# Mutating a minibinder against a DUF2695 protein

The target is a DUF2695 domain-containing protein from Pseudonocardiaceae.

Target sequence: MSQDKARRKQLREAHKAAERDRRIALCPLTEQELADLVADLEAAVELHGCDHSTRFAEVWAAAHGRDWADLDEGLAELGGYCDCEISVNCDPDTVFGR

Starting binder: SKKRKIELRRELGKFVEELYLKNPNLRRLASRYFKEDPEAYLSEDFREEFVEFVMERLPEELKEVVDEFFDKPHLRWVFHMYKRHSN

Folding the sequences together gives this model.
Amino acid sequence: MSQDKARRKQLREAHKAAERDRRIALCPLTEQELADLVADLEAAVELHGCDHSTRFAEVWAAAHGRDWADLDEGLAELGGYCDCEISVNCDPDTVFGR
Amino acid sequence: SKKRKIELRRELGKFVEELYLKNPNLRRLASRYFKEDPEAYLSEDFREEFVEFVMERLPEELKEVVDEFFDKPHLRWVFHMYKRHSN
Repeated sequence: MSQDKARRKQLREAHKAAERDRRIALCPLTEQELADLVADLEAAVELHGCDHSTRFAEVWAAAHGRDWADLDEGLAELGGYCDCEISVNCDPDTVFGR
Repeated sequence: SKKRKIELRRELGKFVEELYLKNPNLRRLASRYFKEDPEAYLSEDFREEFVEFVMERLPEELKEVVDEFFDKPHLRWVFHMYKRHSN
């Protein structure tokens, strides 16, 4: 009985670790770069709304010497397909935490 | 292709937000769940009701990406959309 509970807990922990490793591997930015991006996008979306493009993220990329083509797919794989989705779904605590 | 799929996902997000802004019944559905429980985006009942409402009105070409869009991270986005438009 207690061995079964320990096994189920171990399996849940392994699944959580694997999901975190997958998110980290998909992320095209360091944790600090992602935090900076998300904070900028959150502010821009709050002020201007989101037109469901990545226009603010592309501005951020240019300002930081990054080619948007290098970031686009990884952020989309993490659930960030537009500026507001990046700010919510690609949060550094979500991608690097847990 | 991945590029085409990304474009469809972006179009779906736009459609969902426009539908939300234009449809009081969808706003009431979201309010019923999120007013009582901010973590209701994890609820299968919420997912089923919200997705069904969207699917009934969704252009056929966007159905291809619906399951991925309403995955847990995107249901979290739905909650944040609710918050943005509740004030």

All structures and binding effects here are computed, not measured.

## Round 1: A30L

The binder's A30, in helix 2, makes no lasting contact with the target. Applied to the starting design, our first parent, A30L is predicted to disfavor binding. No reliable bound arrangement emerges, and the contacts don't explain why.

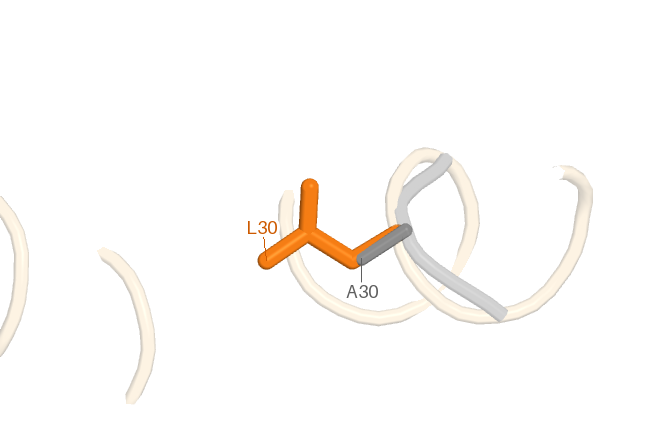
A30L overlaid on the parent's pose, with the old side chain gray, the new one orange, and no target residue (otherwise blue) near enough to draw. The close-ups each come from a single predicted structure, whose polar contacts are dashed; only those that persist from model to model count as bonds in the text.

## Round 2: R10K+R84K

The binder's R10 hydrogen-bonds to the backbone of target Y81, while its R84 grazes target V45 and C84. R10K+R84K yields a binder expected to grip less firmly than the parent. Its placement is uncertain. Lysine keeps the charge but may lack arginine's reach at either site.

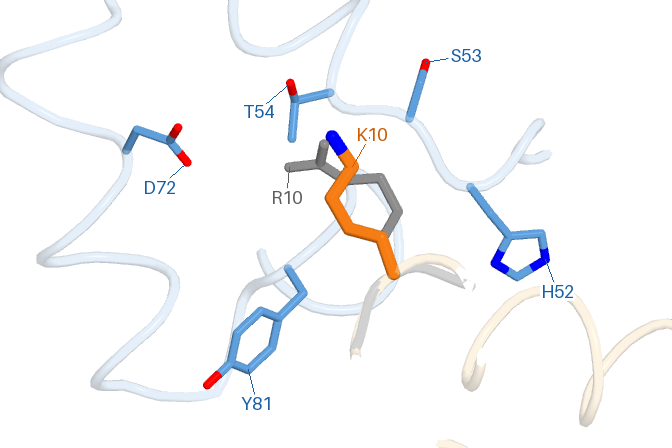
R10K overlaid on the parent's pose, near target H52, D72 and Y81.

## Round 3: E17P

In binder helix 1, E17 rests against target H52 and hydrogen-bonds to it. Here is the prediction for E17P: binding is down. No convincing complex forms, perhaps because proline, lacking a backbone amide hydrogen, disturbs the helix.

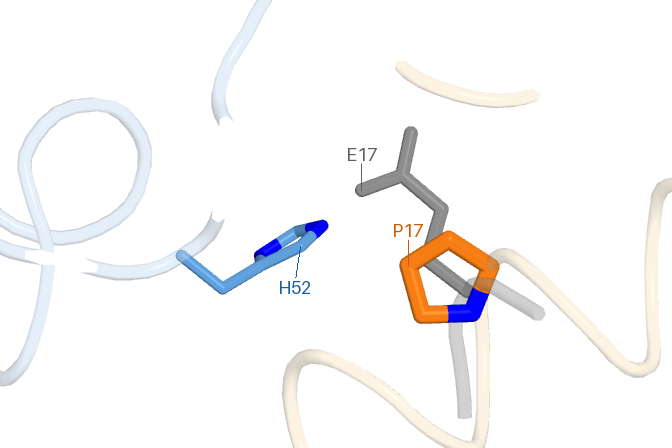
E17P beside target H52.

## Round 4: E17T+P73L

Threonine replaces the binder's E17 beside target H52, and leucine replaces its P73, which touches target N89 from helix 5. The result is modelled as a far tighter binder and becomes the parent.

Binder T17 only brushes target H52, but L73 lies against target N89 and T94, and binder F69 now meets target Y81. Leucine plausibly covers more surface and steadies the helix, though either mutation could be responsible.

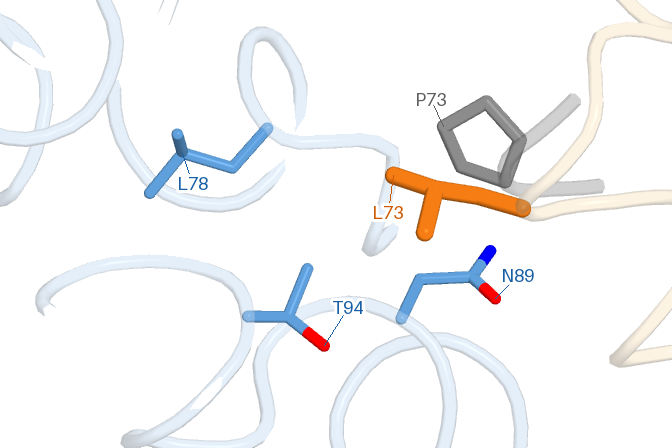
P73L with target L78, N89 and T94.

## Round 5: I6R

The binder's I6, in helix 1, nestles against target A76 and Y81. Taken alone, I6R is expected to bind far less tightly than the parent. It finds no settled position, suggesting that a long, charged side chain fits poorly against this largely nonpolar patch.

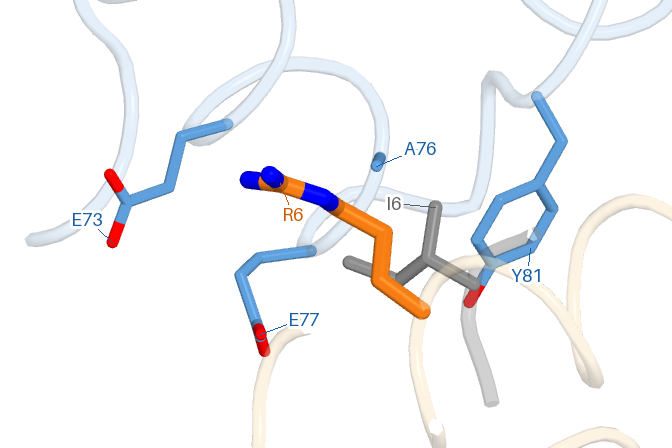
I6R with target E73, A76, E77 and Y81.

## Round 6: K2A+R76Y

Binder K2 forms salt bridges with target E73 and E77. Binder R76 hydrogen-bonds to the target's T94 and V88 backbone. With K2A+R76Y, computed target engagement is sharply reduced. The docking is unresolved, and losing either set of polar links could be the cause.

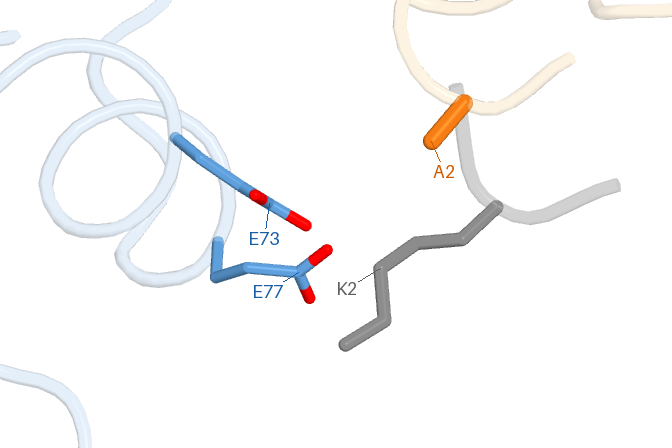
K2A with target E73 and E77.

## Round 7: W77F

From binder helix 5, W77 presses on target C84, E85 and V88. Applied to the parent, W77F is predicted to strongly disfavor binding. No clear binding mode remains. Phenylalanine is also aromatic, but probably too small to cover the same surface.

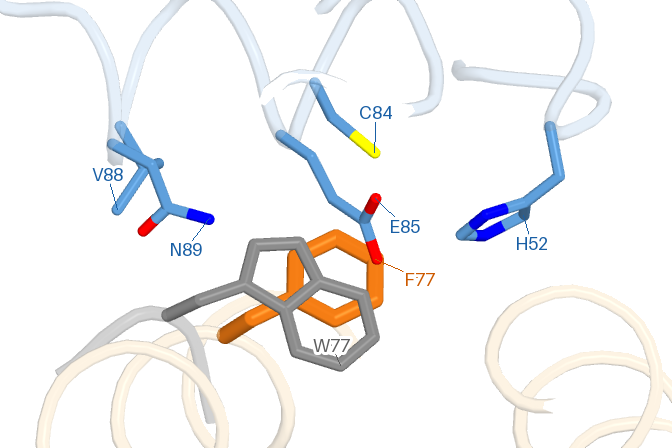
W77F with target C84, E85 and V88.

## Round 8: K2R+F69L

Binder K2 pairs with target E73 and E77, while F69, in binder helix 4, leans on target Y81. K2R+F69L yields a binder with a much weaker predicted grip. Its orientation is uncertain. Arginine preserves the charge, which casts suspicion on the lost ring, but neither mutation is tested alone.

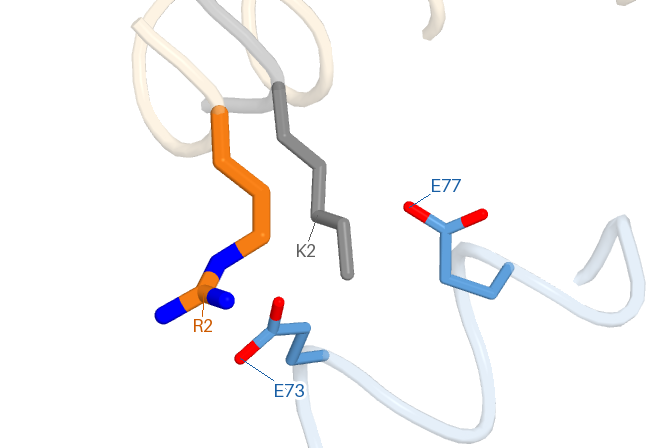
K2R with target E73 and E77.

## Round 9: L73K

The binder's L73 sits against target N89 and T94. The computed call for L73K: binding is far down. The variant cannot be placed reliably, perhaps because flexible, charged lysine is a poor substitute for leucine's compact hydrophobic surface.

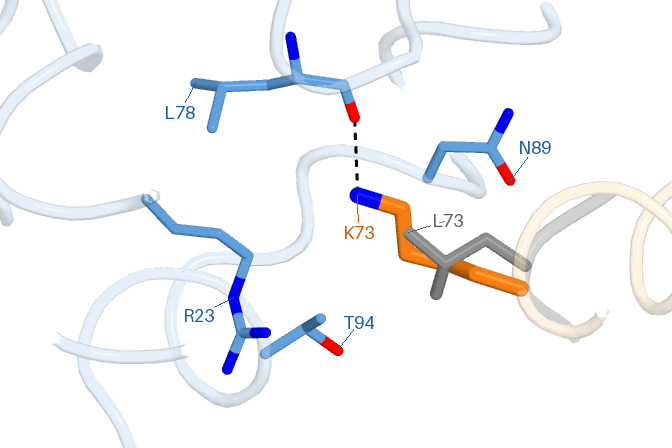
L73K with target R23, L78, N89 and T94.

## Round 10: K14R+F69L

Binder K14 lies along target H52, and binder F69 touches target Y81. With K14R+F69L, the model gives a far looser binder than the parent. There is no dependable complex to inspect. F69L has now featured in two losses, which is suggestive without isolating it.

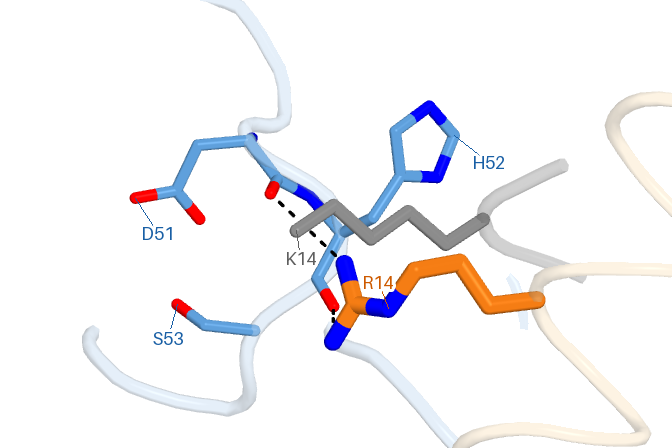
K14R with target D51, H52 and S53.

## Round 11: I6V+R76E

Binder I6 contacts target A76 and Y81, and binder R76 hydrogen-bonds to target V88 and T94. The I6V+R76E variant is expected to bind much less tightly. Its position is unresolved. Glutamate cannot donate arginine's hydrogen bonds, a plausible cause, although valine may contribute.

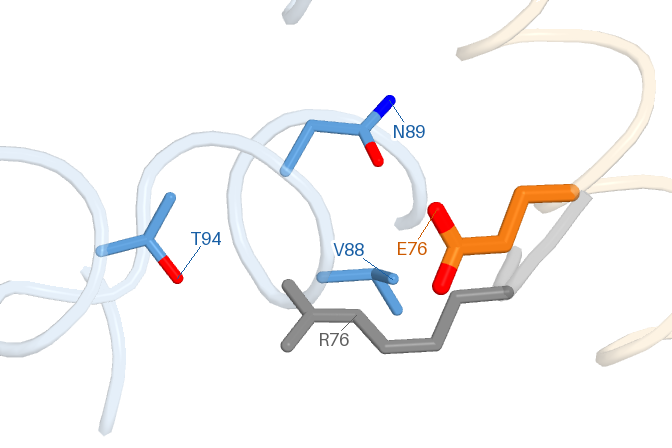
R76E with target V88, N89 and T94.

## Round 12: K2H+W77Y

Binder K2 bridges target E73 and E77, while binder W77 covers target C84, E85 and V88. The predicted effect of K2H+W77Y is greatly reduced engagement. No trustworthy fit appears. Histidine is mostly uncharged and tyrosine is smaller than tryptophan, so both sites may suffer.

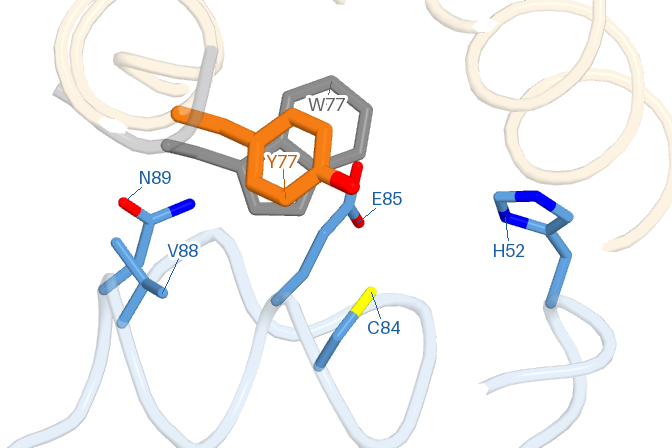
W77Y with target C84, E85 and V88.

## Round 13: R9F+H74R

Binder R9 rests on target Y81 and hydrogen-bonds to it. Binder H74 tucks against target G79, Y81 and E85, hydrogen-bonding to target E85 and N89. Applied to the parent, R9F+H74R strongly disfavors modelled binding. The complex is ill-defined. Arginine may not fit histidine's snug site, though R9F's share is unknown.

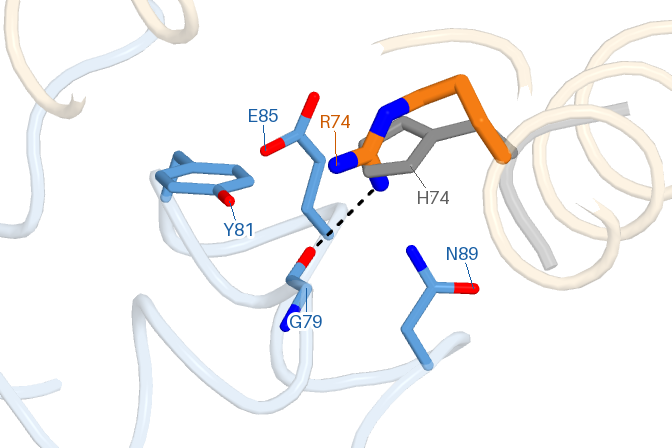
H74R with target G79, Y81, E85 and N89.

## Round 14: K14R+L73I

Binder K14 touches target H52, and binder L73 meets target N89 and T94. K14R+L73I yields a binder predicted to hold far less firmly. It has no clear resting place. Isoleucine branches nearer the backbone and may fit differently, but K14R also appeared in an earlier loss.

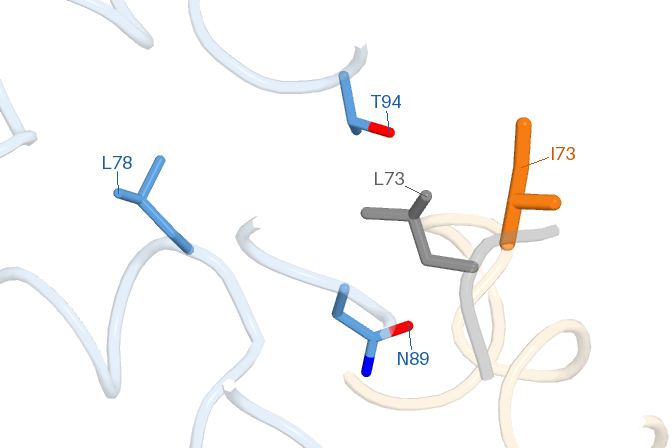
L73I with target L78, N89 and T94.

## Round 15: K14Y+L73A

The same binder positions change again, putting a ring beside target H52 and a methyl group beside target N89 and T94. The prediction for K14Y+L73A: binding is down steeply. Docking is again uncertain. Alanine may leave a gap, or tyrosine may crowd its neighbors.

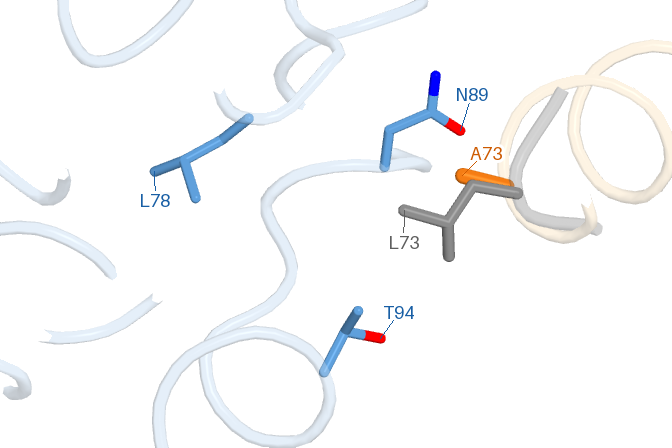
L73A overlaid on the parent's pose, near target L78, N89 and T94.

## Round 16: R9M

In the parent, still the round 4 design, R9 both touches and hydrogen-bonds to target Y81. R9M produces a tighter predicted binder and is carried forward.

Binder M9 keeps the packing without the hydrogen bond, while binder F69 loses contact with target Y81. Flexible, nonpolar methionine may suit that aromatic ring better than arginine does.

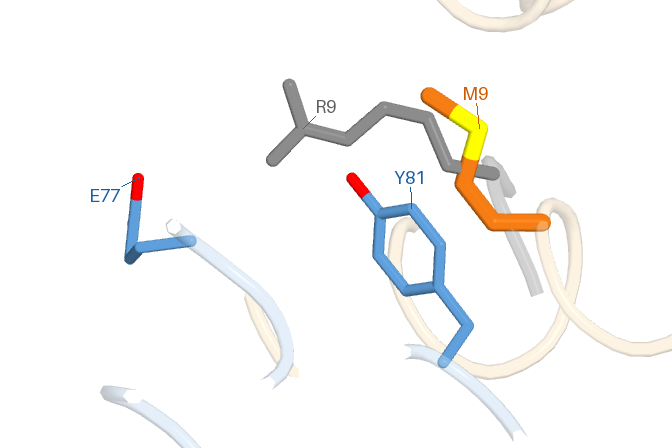
R9M with target E77 and Y81.

## Round 17: I6S+A30L

Binder I6 touches target A76 and Y81, while binder A30 has no steady target partner. The I6S+A30L variant is expected to bind more tightly than the parent, and replaces it.

Binder S6 touches only target Y81, and binder L30 stays out of contact. Elsewhere, binder E68 gains packing and a hydrogen bond with target Y81, and binder R10 reaches target C82. The binder's R10 and R76 lose salt bridges to target D72 and D91, respectively, and its H74 stops packing against target E85.

A smaller residue at position 6 may let the binder resettle. A30L alone was unfavorable, but in a different parent, so the credit remains uncertain.

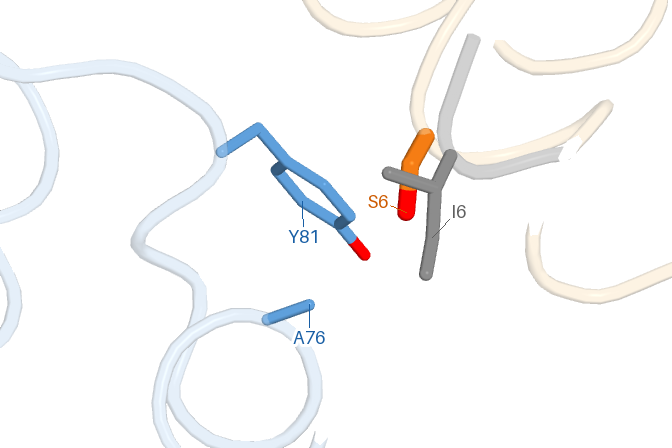
I6S with target A76 and Y81.

## Round 18: R76Q+W77M

Binder R76 hydrogen-bonds to the backbone of target V88, and binder W77 lies across target C84, E85 and V88. Under R76Q+W77M, computed engagement falls far below the parent's. No credible complex emerges, possibly because glutamine lacks arginine's reach or methionine lacks tryptophan's broad face.

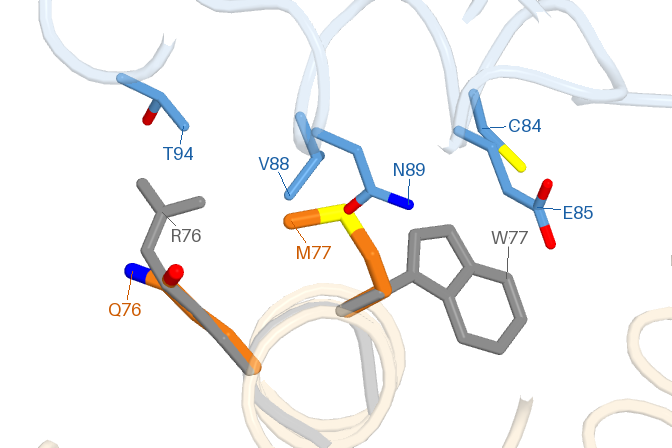
R76Q+W77M overlaid on the parent's pose, near target C84, E85, V88 and T94.

## What this target wants

The best design comes from round 17. It carries I6S+R9M+E17T+A30L+P73L and is predicted to bind far better than the start, with a confidently modelled interface.

Final binder: SKKRKSELMRELGKFVTELYLKNPNLRRLLSRYFKEDPEAYLSEDFREEFVEFVMERLPEELKEVVDEFFDKLHLRWVFHMYKRHSN

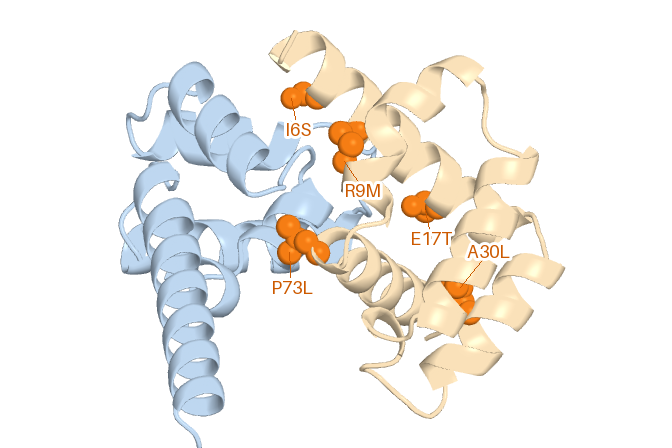
The final complex, with the target pale blue, the binder pale orange and the mutated side chains as orange spheres.

The predictions favor an interface carried by binder helices 1 and 5. On helix 5, they favor tryptophan at 77 over target C84, E85 and V88, and leucine at 73 against target N89. Histidine at 74 and arginine at 76 supply hydrogen bonds, although these positions were only changed alongside others.

Around target Y81, the favored binder has nonpolar M9, small S6, and hydrogen bonds from R10 and helix 4's E68. It also keeps positively charged K2 opposite target E73 and E77, and sets its K14 and T17 against target H52.

The predictions argue against arginine at binder position 6, proline at 17, lysine at 73 and a smaller ring at 77. Even conservative swaps deserve caution, since W77F alone brings a large predicted loss.